# Designing a minibinder against acyl carrier protein

The target is acyl carrier protein from Ancylobacter tetraedralis.

Target sequence: MMNFDAGVVEAMDVIPQLRKFLETESAAASSASTVLPDDDLLELGLIDSLTLLKLVSFLEQSFGISVFDEDLIKENFSTMNNIQIFITNKIENKGQS

Starting binder: PRPRRELTARERLRLVIKIQVEAAGEHLSDEEMDRREDEYFDRNGPEFLAFEARERRRRRRARRAA

Predicted structure:
């Protein structure tokens, strides 16, 4: 996956940053170190509304992206893998504007 | 293309609550969502604003150091 031809190596570092964020800001931070990339963060209780709001702000500031109303859907933020895909897409779209 | 509009923190909170409600398998009316949003913002708004202020300072320092 890191050898994907899109040249998105920086975006592939998203999961370690997400894990660190969850360890400090999550409502269930004690579980953050064992979360798998496809685990549902909302179902596991790792993200509540405050944590998700902080996460969006963190992602915008850390990756220089903008999150709009149409982006705030469950599919984009339900797992660490989905968040990584979302960030990768935003970074590539940002480069096109 | 231009974004349609920038969301206020309160508007963003509403959408975030919708995500959590859907994940819990709940379906709330707009009135029930308004109540959840008000309660959540009153309870958690100060902490979120403090978090954003810290992140703004962190980003500014990182930019200057880079």
């Amino acid at each position: 996956m890191m050898n994907f031809d899109a040249g998105v190596v920086e975006a592939m570092d998203v999961i370690p940053q997400l894990r660190k964020f969850l360890e400090t800001e999550s409502a269930a931070a004690s579980s953050a170190s064992t979360v798998l990339p496809d685990d549902d963060l909302l179902e596991l209780g790792l993200i509540d509304s405050l944590t998700l709001l902080k996460l969006v702000s963190f992602l915008e500031q850390s990756f220089g992206i903008s999150v709009f109303d149409e982006d705030l859907i469950k599919e984009n933020f339900s797992t660490m893998n989905n968040i990584q895909i979302f960030i990768t897409n935003k970074i590539e779209n940002k480069g096109q504007s | 293309p231009r974004p349609r509009r920038e969301l206020t923190a309160r508007e963003r909170l509403r959408l975030v609550i919708k995500i959590q409600v859907e994940a819990a398998g709940e379906h709330l009316s707009d009135e029930e969502m308004d109540r959840r949003e008000d309660e959540y913002f009153d309870r958690n708004g100060p902490e979120f604003l403090a978090f954003e202020a810290r992140e703004r300072r962190r980003r500014r320092r990182a930019r200057r150091a880079a």

All structures and effects on binding described here come from computational prediction, not from experiments.

## The binder's two helices

The first mutant is R12I+R54I. Binder R12, in helix 1, lies against target L53 and V56 and forms a salt bridge with E60, while binder R54, in helix 2, grazes target E25. The pair is predicted to diminish binding, so the starting design remains the baseline. The mutant has no reliable modelled pose, so the cause is unclear, though isoleucine cannot replace a salt bridge.

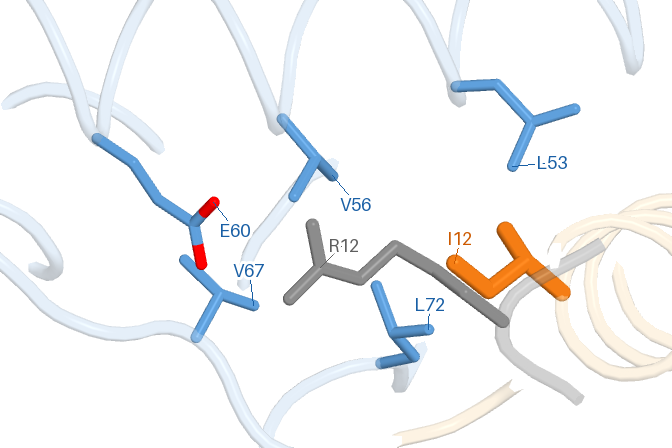
R12I beside target L53, V56 and E60, with the old side chain gray, the new one orange and target residues blue. Throughout, dashed lines are the polar contacts of just the one model drawn; the text counts only contacts that most of the models share.

Q20L changes a helix 1 glutamine resting on target D48 and S49. It is predicted to boost binding and becomes the baseline. The leucine keeps both contacts and adds target L42 and L52, suggesting that this spot rewards a nonpolar side chain.

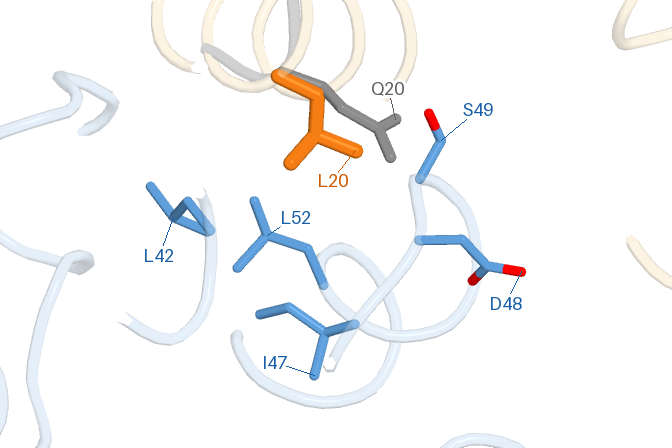
Q20L among target L42, D48, S49 and L52.

E55N alters a helix 2 glutamate that now hydrogen bonds to target S57 but sits near the like-charged E60. This mutant scores below the baseline. The shorter asparagine only brushes S57, so losing the hydrogen bond probably costs more than relieving the repulsion gains.

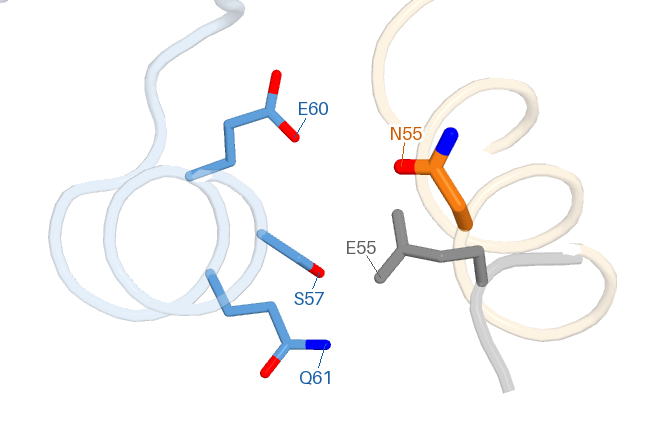
E55N near target S57, E60 and Q61.

## The N-terminal loop and the patch around target S49

In E6R+Y40W, the loop glutamate has no lasting target contact, and the helix 2 tyrosine lies on target S49 and L50. Together the mutations are predicted to strengthen binding, and both join the baseline. Binder R6 forms a salt bridge with target E60, while W40 hydrogen bonds to target S49 and covers L50 and L53. Either the charge pairing or the larger ring could be responsible.

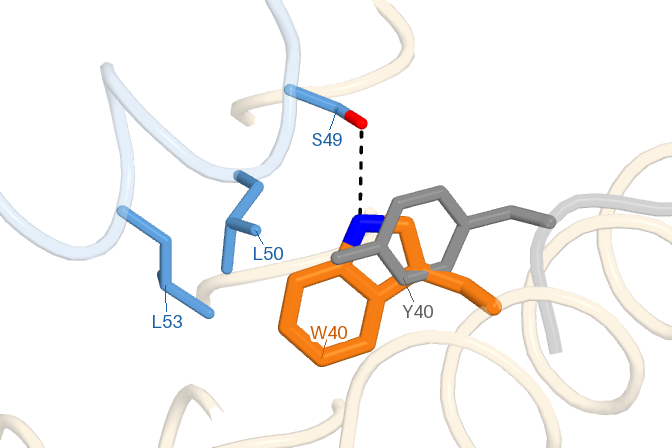
Y40W against target S49, L50 and L53.

Next is L13E+F48Y+R59Q. Binder L13 contacts target L53, F48 sits on target L50, L53 and K54, and R59 leans on target Q61. The mutant scores far below the baseline. Y48 keeps its neighbors and Q59 adds a hydrogen bond to the target's Q61 backbone, but E13 nearly loses L53. Placing a charge and a hydroxyl beside a hydrophobic patch may be the problem.

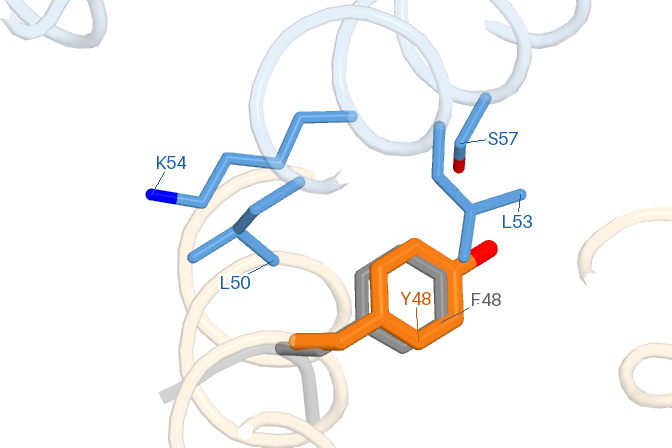
F48Y with target L50, L53, K54 and S57.

R6P+W40Y replaces the arginine paired with target E60 and the tryptophan spanning target S49, L50 and L53. It is predicted to weaken binding sharply. The proline makes no stable contact, and the tyrosine touches only S49. This supports the value of the R6 and W40 pair without separating their contributions.

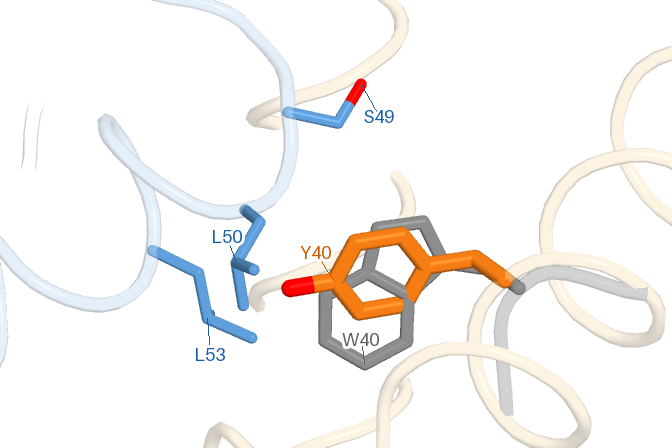
W40Y beside target S49, L50 and L53.

L20N+A23W changes two helix 1 residues: the leucine on target D48 and S49, and an alanine just within reach of target K74. Predicted binding is greatly diminished. W23 settles on target L42 and K74, but N20 hardly meets S49. The loss fits a nonpolar preference at position 20, although the bulky tryptophan could also contribute.

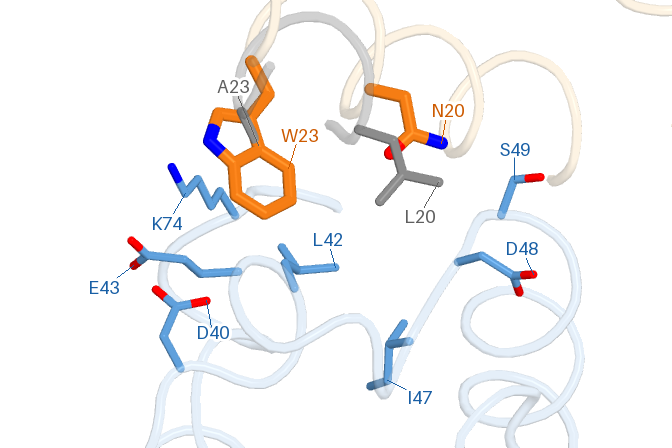
L20N and A23W around target L42, D48, S49 and K74.

## The loop and the length of helix 2

In L7F+E55Y+R58L, loop residue L7 contacts target D69. Binder E55 now only skims target F58, Q61 and S62, and binder R58 skims target F58. The combination scores well below the baseline. F7 stays on D69, Y55 lies against F58 and Q61, and L58 loses contact. Binder R12 also comes away from target L53 and V56, so the new bulk may disturb packing elsewhere.

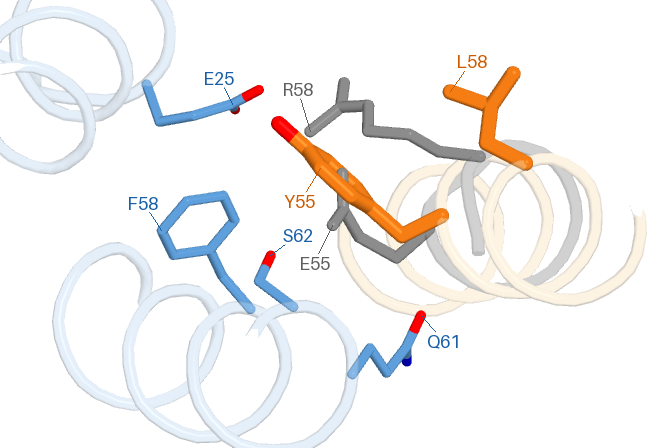
E55Y and R58L near target F58, Q61 and S62.

R4A trims a loop arginine that rests on target F68 and forms a salt bridge with E70. Binding is predicted to weaken. Alanine scarcely reaches F68 and has no charge, so the arginine's length and charge probably both help.

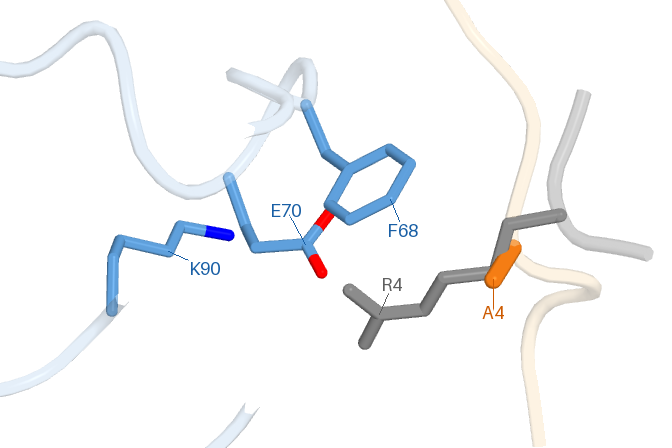
R4A beside target F68 and E70.

F51S replaces the helix 2 ring that contacts target F21, E25 and K54. On its own, it is predicted to diminish binding greatly. Serine retains only K54, and binder E47 stops packing against that lysine. The phenylalanine appears to be an anchor whose broad nonpolar surface a small polar residue cannot supply.

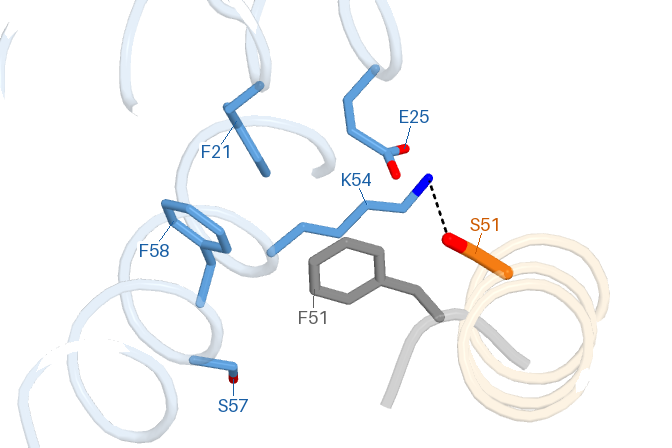
F51S facing target F21, E25 and K54.

A50E+R59Q involves an alanine with no persistent target contact and the arginine on target Q61. The mutant scores about level with the baseline and is not kept. Binder E50 stays clear of the target, and Q59 lightly touches target Q61 and S62. Both positions seem peripheral.

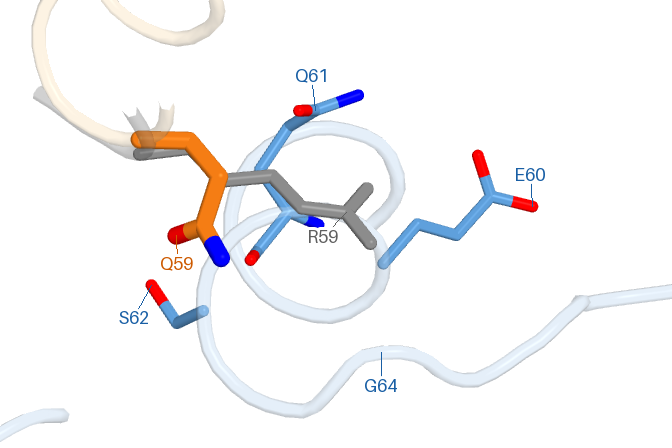
R59Q near target Q61 and S62.

R6L+R59Q+R63A removes three arginines: R6 pairs with target E60, R59 contacts target Q61, and R63 has no regular partner. This is predicted to weaken binding. L6 merely grazes target E60, S66 and F68, Q59 hydrogen bonds to the Q61 backbone, and A63 touches nothing consistently. Since the previous mutant tolerates R59Q, the lost salt bridge is the leading suspect.

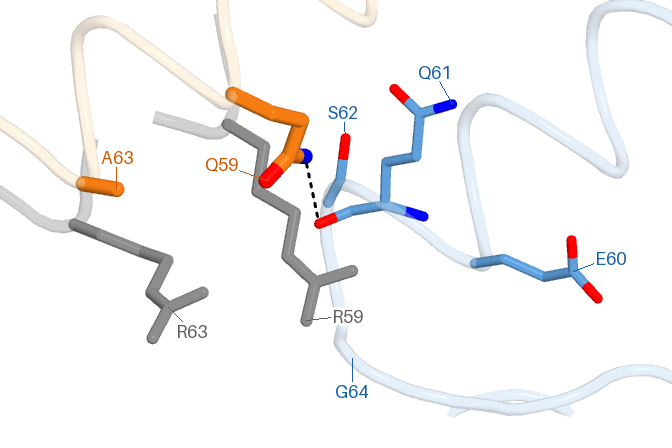
R59Q and R63A with target E60, Q61 and S62.

R4E reverses the charge of the loop residue on target F68 and E70. It scores below the baseline. The glutamate holds no steady contact, plausibly because E70 repels it. As with R4A, losing the arginine seems costly at this acidic edge.

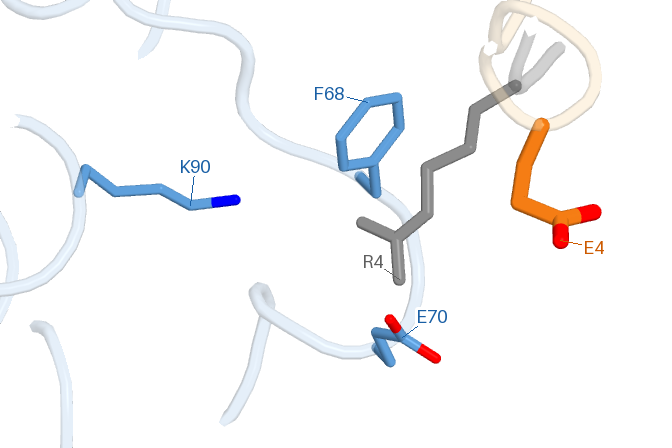
R4E near target F68 and E70.

N44Y enlarges a helix 2 residue that touches target L50. Predicted binding is essentially unchanged, and the baseline stands. Tyrosine also contacts only L50, so its ring apparently finds nothing more to cover.

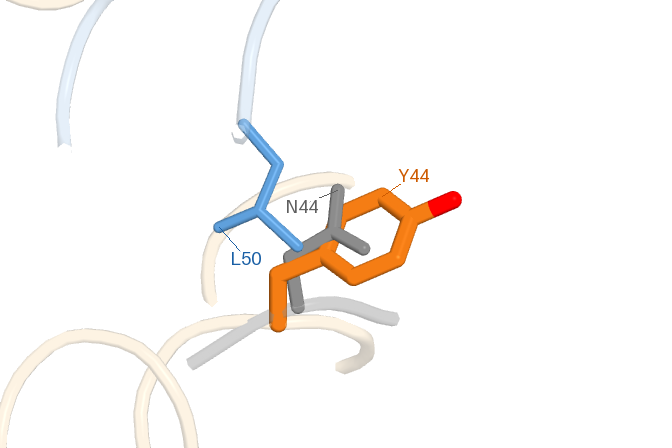
N44Y next to target L50.

## Helix 1 and its neighbors on helix 2

In L15Y+V16I+R59Q, binder L15 lies on target D69 and L72, V16 on target S49 and L52, and R59 on target Q61. The mutant is predicted to boost binding, and all three mutations enter the baseline. Y15 keeps the same partners, I16 extends to target L53, and Q59 only brushes Q61. Fuller packing by helix 1 is a reasonable explanation, though a few contacts elsewhere are lost and no mutation is tested alone.

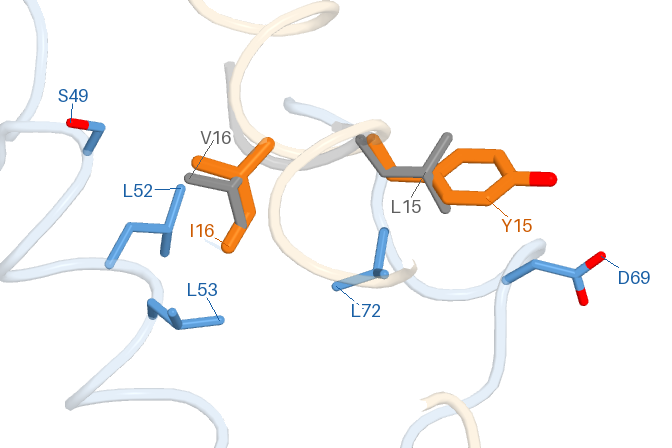
L15Y and V16I against target S49, L52, L53, D69 and L72.

L13A+E47R+F48Y comes next. Binder L13 now just grazes target L53. Binder E47 contacts target L50 and forms a salt bridge with K54, close to the like-charged E25, while F48 covers target L50, L53 and K54. Predicted binding is diminished. A13 and Y48 keep much the same contacts, but R47 retains only L50. Swapping attraction to K54 for repulsion is a likely cause, although F48Y has now appeared in two mutants that score below their baselines.

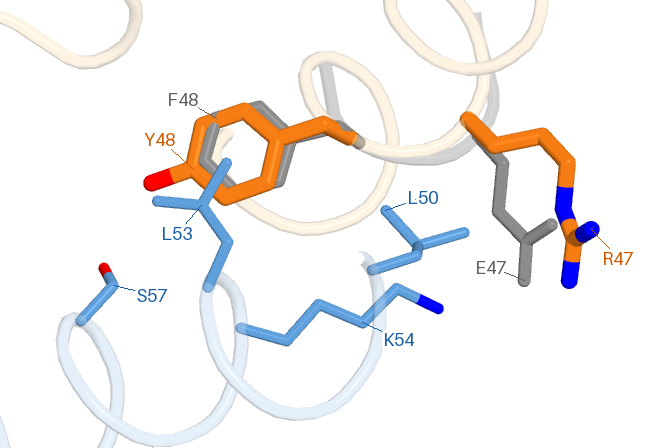
E47R and F48Y around target L50, L53 and K54.

R63A alone shortens a late helix 2 arginine that has no stable target contact. It scores about the same as the baseline and is not adopted. Alanine makes no contact either, which adds to the case that R6L drives the loss in R6L+R59Q+R63A.

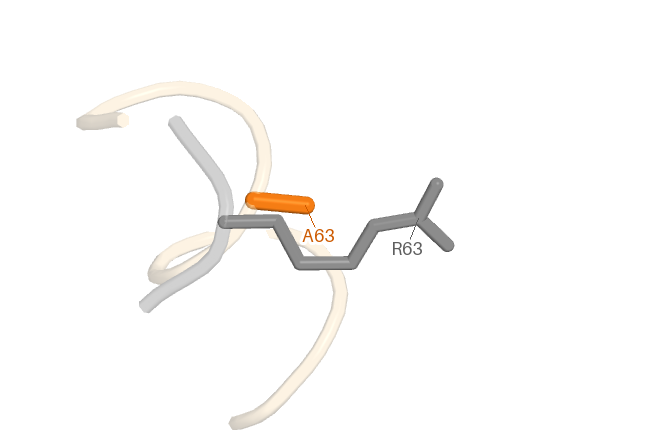
R63A, with no target residue close enough to be drawn.

L13H+Y15F+L20A changes three helix 1 residues: L13 at the edge of target L53, Y15 on target D69 and L72, and L20 on target S49. A large drop in binding is predicted. H13 hydrogen bonds to S49 and packs against it and L53, F15 keeps its partners, and A20 loses contact. Binder W40 also loses its hydrogen bond and packing with S49. Histidine may compete for that serine while alanine leaves a gap beside it.

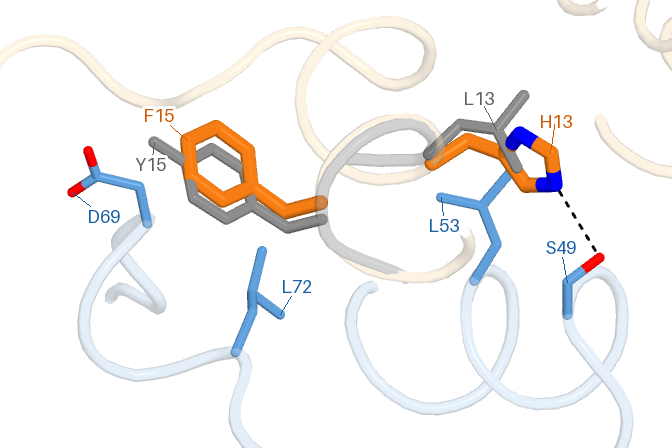
L13H and Y15F with target S49, L53, D69 and L72.

R56I replaces a helix 2 arginine that does not consistently reach the target. It neither strengthens nor weakens predicted binding appreciably, so it is not kept. Isoleucine just touches target Q61, probably too lightly to matter.

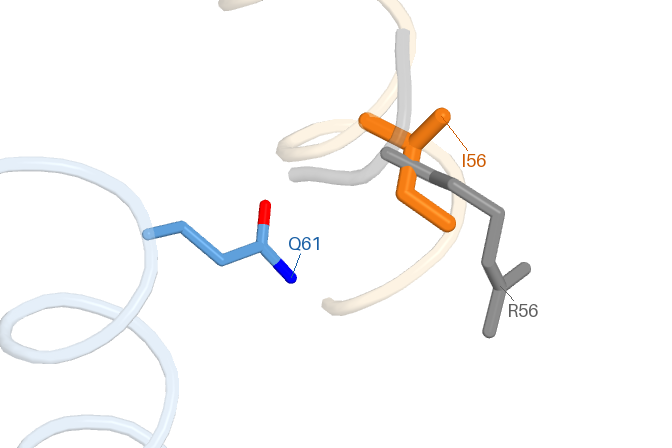
R56I near target Q61.

## What this target wants from a binder

The best design carries E6R+L15Y+V16I+Q20L+Y40W+R59Q. It scores far above the starting design and has a confidently predicted interface.

Final binder: PRPRRRLTARERLRYIIKILVEAAGEHLSDEEMDRREDEWFDRNGPEFLAFEARERRRQRRARRAA

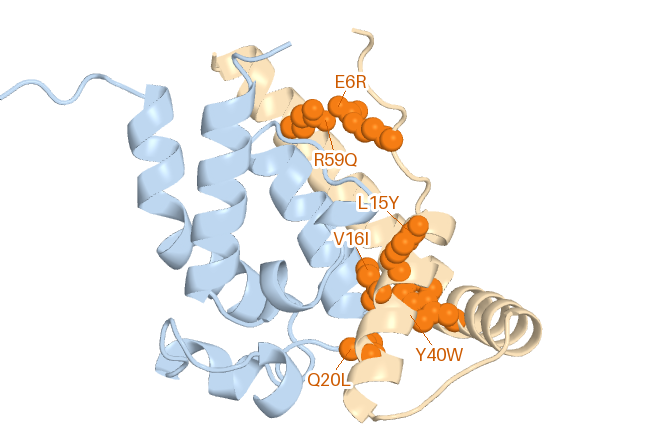
The final complex, with the target pale blue, the binder pale orange and side chains that differ from the start as orange spheres.

The predictions favor nonpolar coverage of the target's S49, L50, L52 and L53 patch, supplied by binder I16, L20, W40 and F48, with W40 also hydrogen bonding to S49. Binder F51 covers target F21, E25 and K54, and Y15 lies on target D69 and L72. Single mutations most directly support leucine at binder position 20 and phenylalanine at 51.

Around this core, the predictions favor complementary charges. Binder R4 pairs with target D69 and E70, R12 with target E60, E47 with target K54, and R54 with target E25. Arginine also looks preferable at binder position 6, though its salt bridge to target E60 is not a steady feature of the final model.

The changes to avoid are small or polar residues at binder positions 20 and 51, loss of the arginine at 4, and asparagine at 55. Charge reversal at 47, tyrosine at 48 and polar residues at 13 are also suspect, but appear only in combinations. The substitutions tried at 44, 50, 56 and 63 make little predicted difference.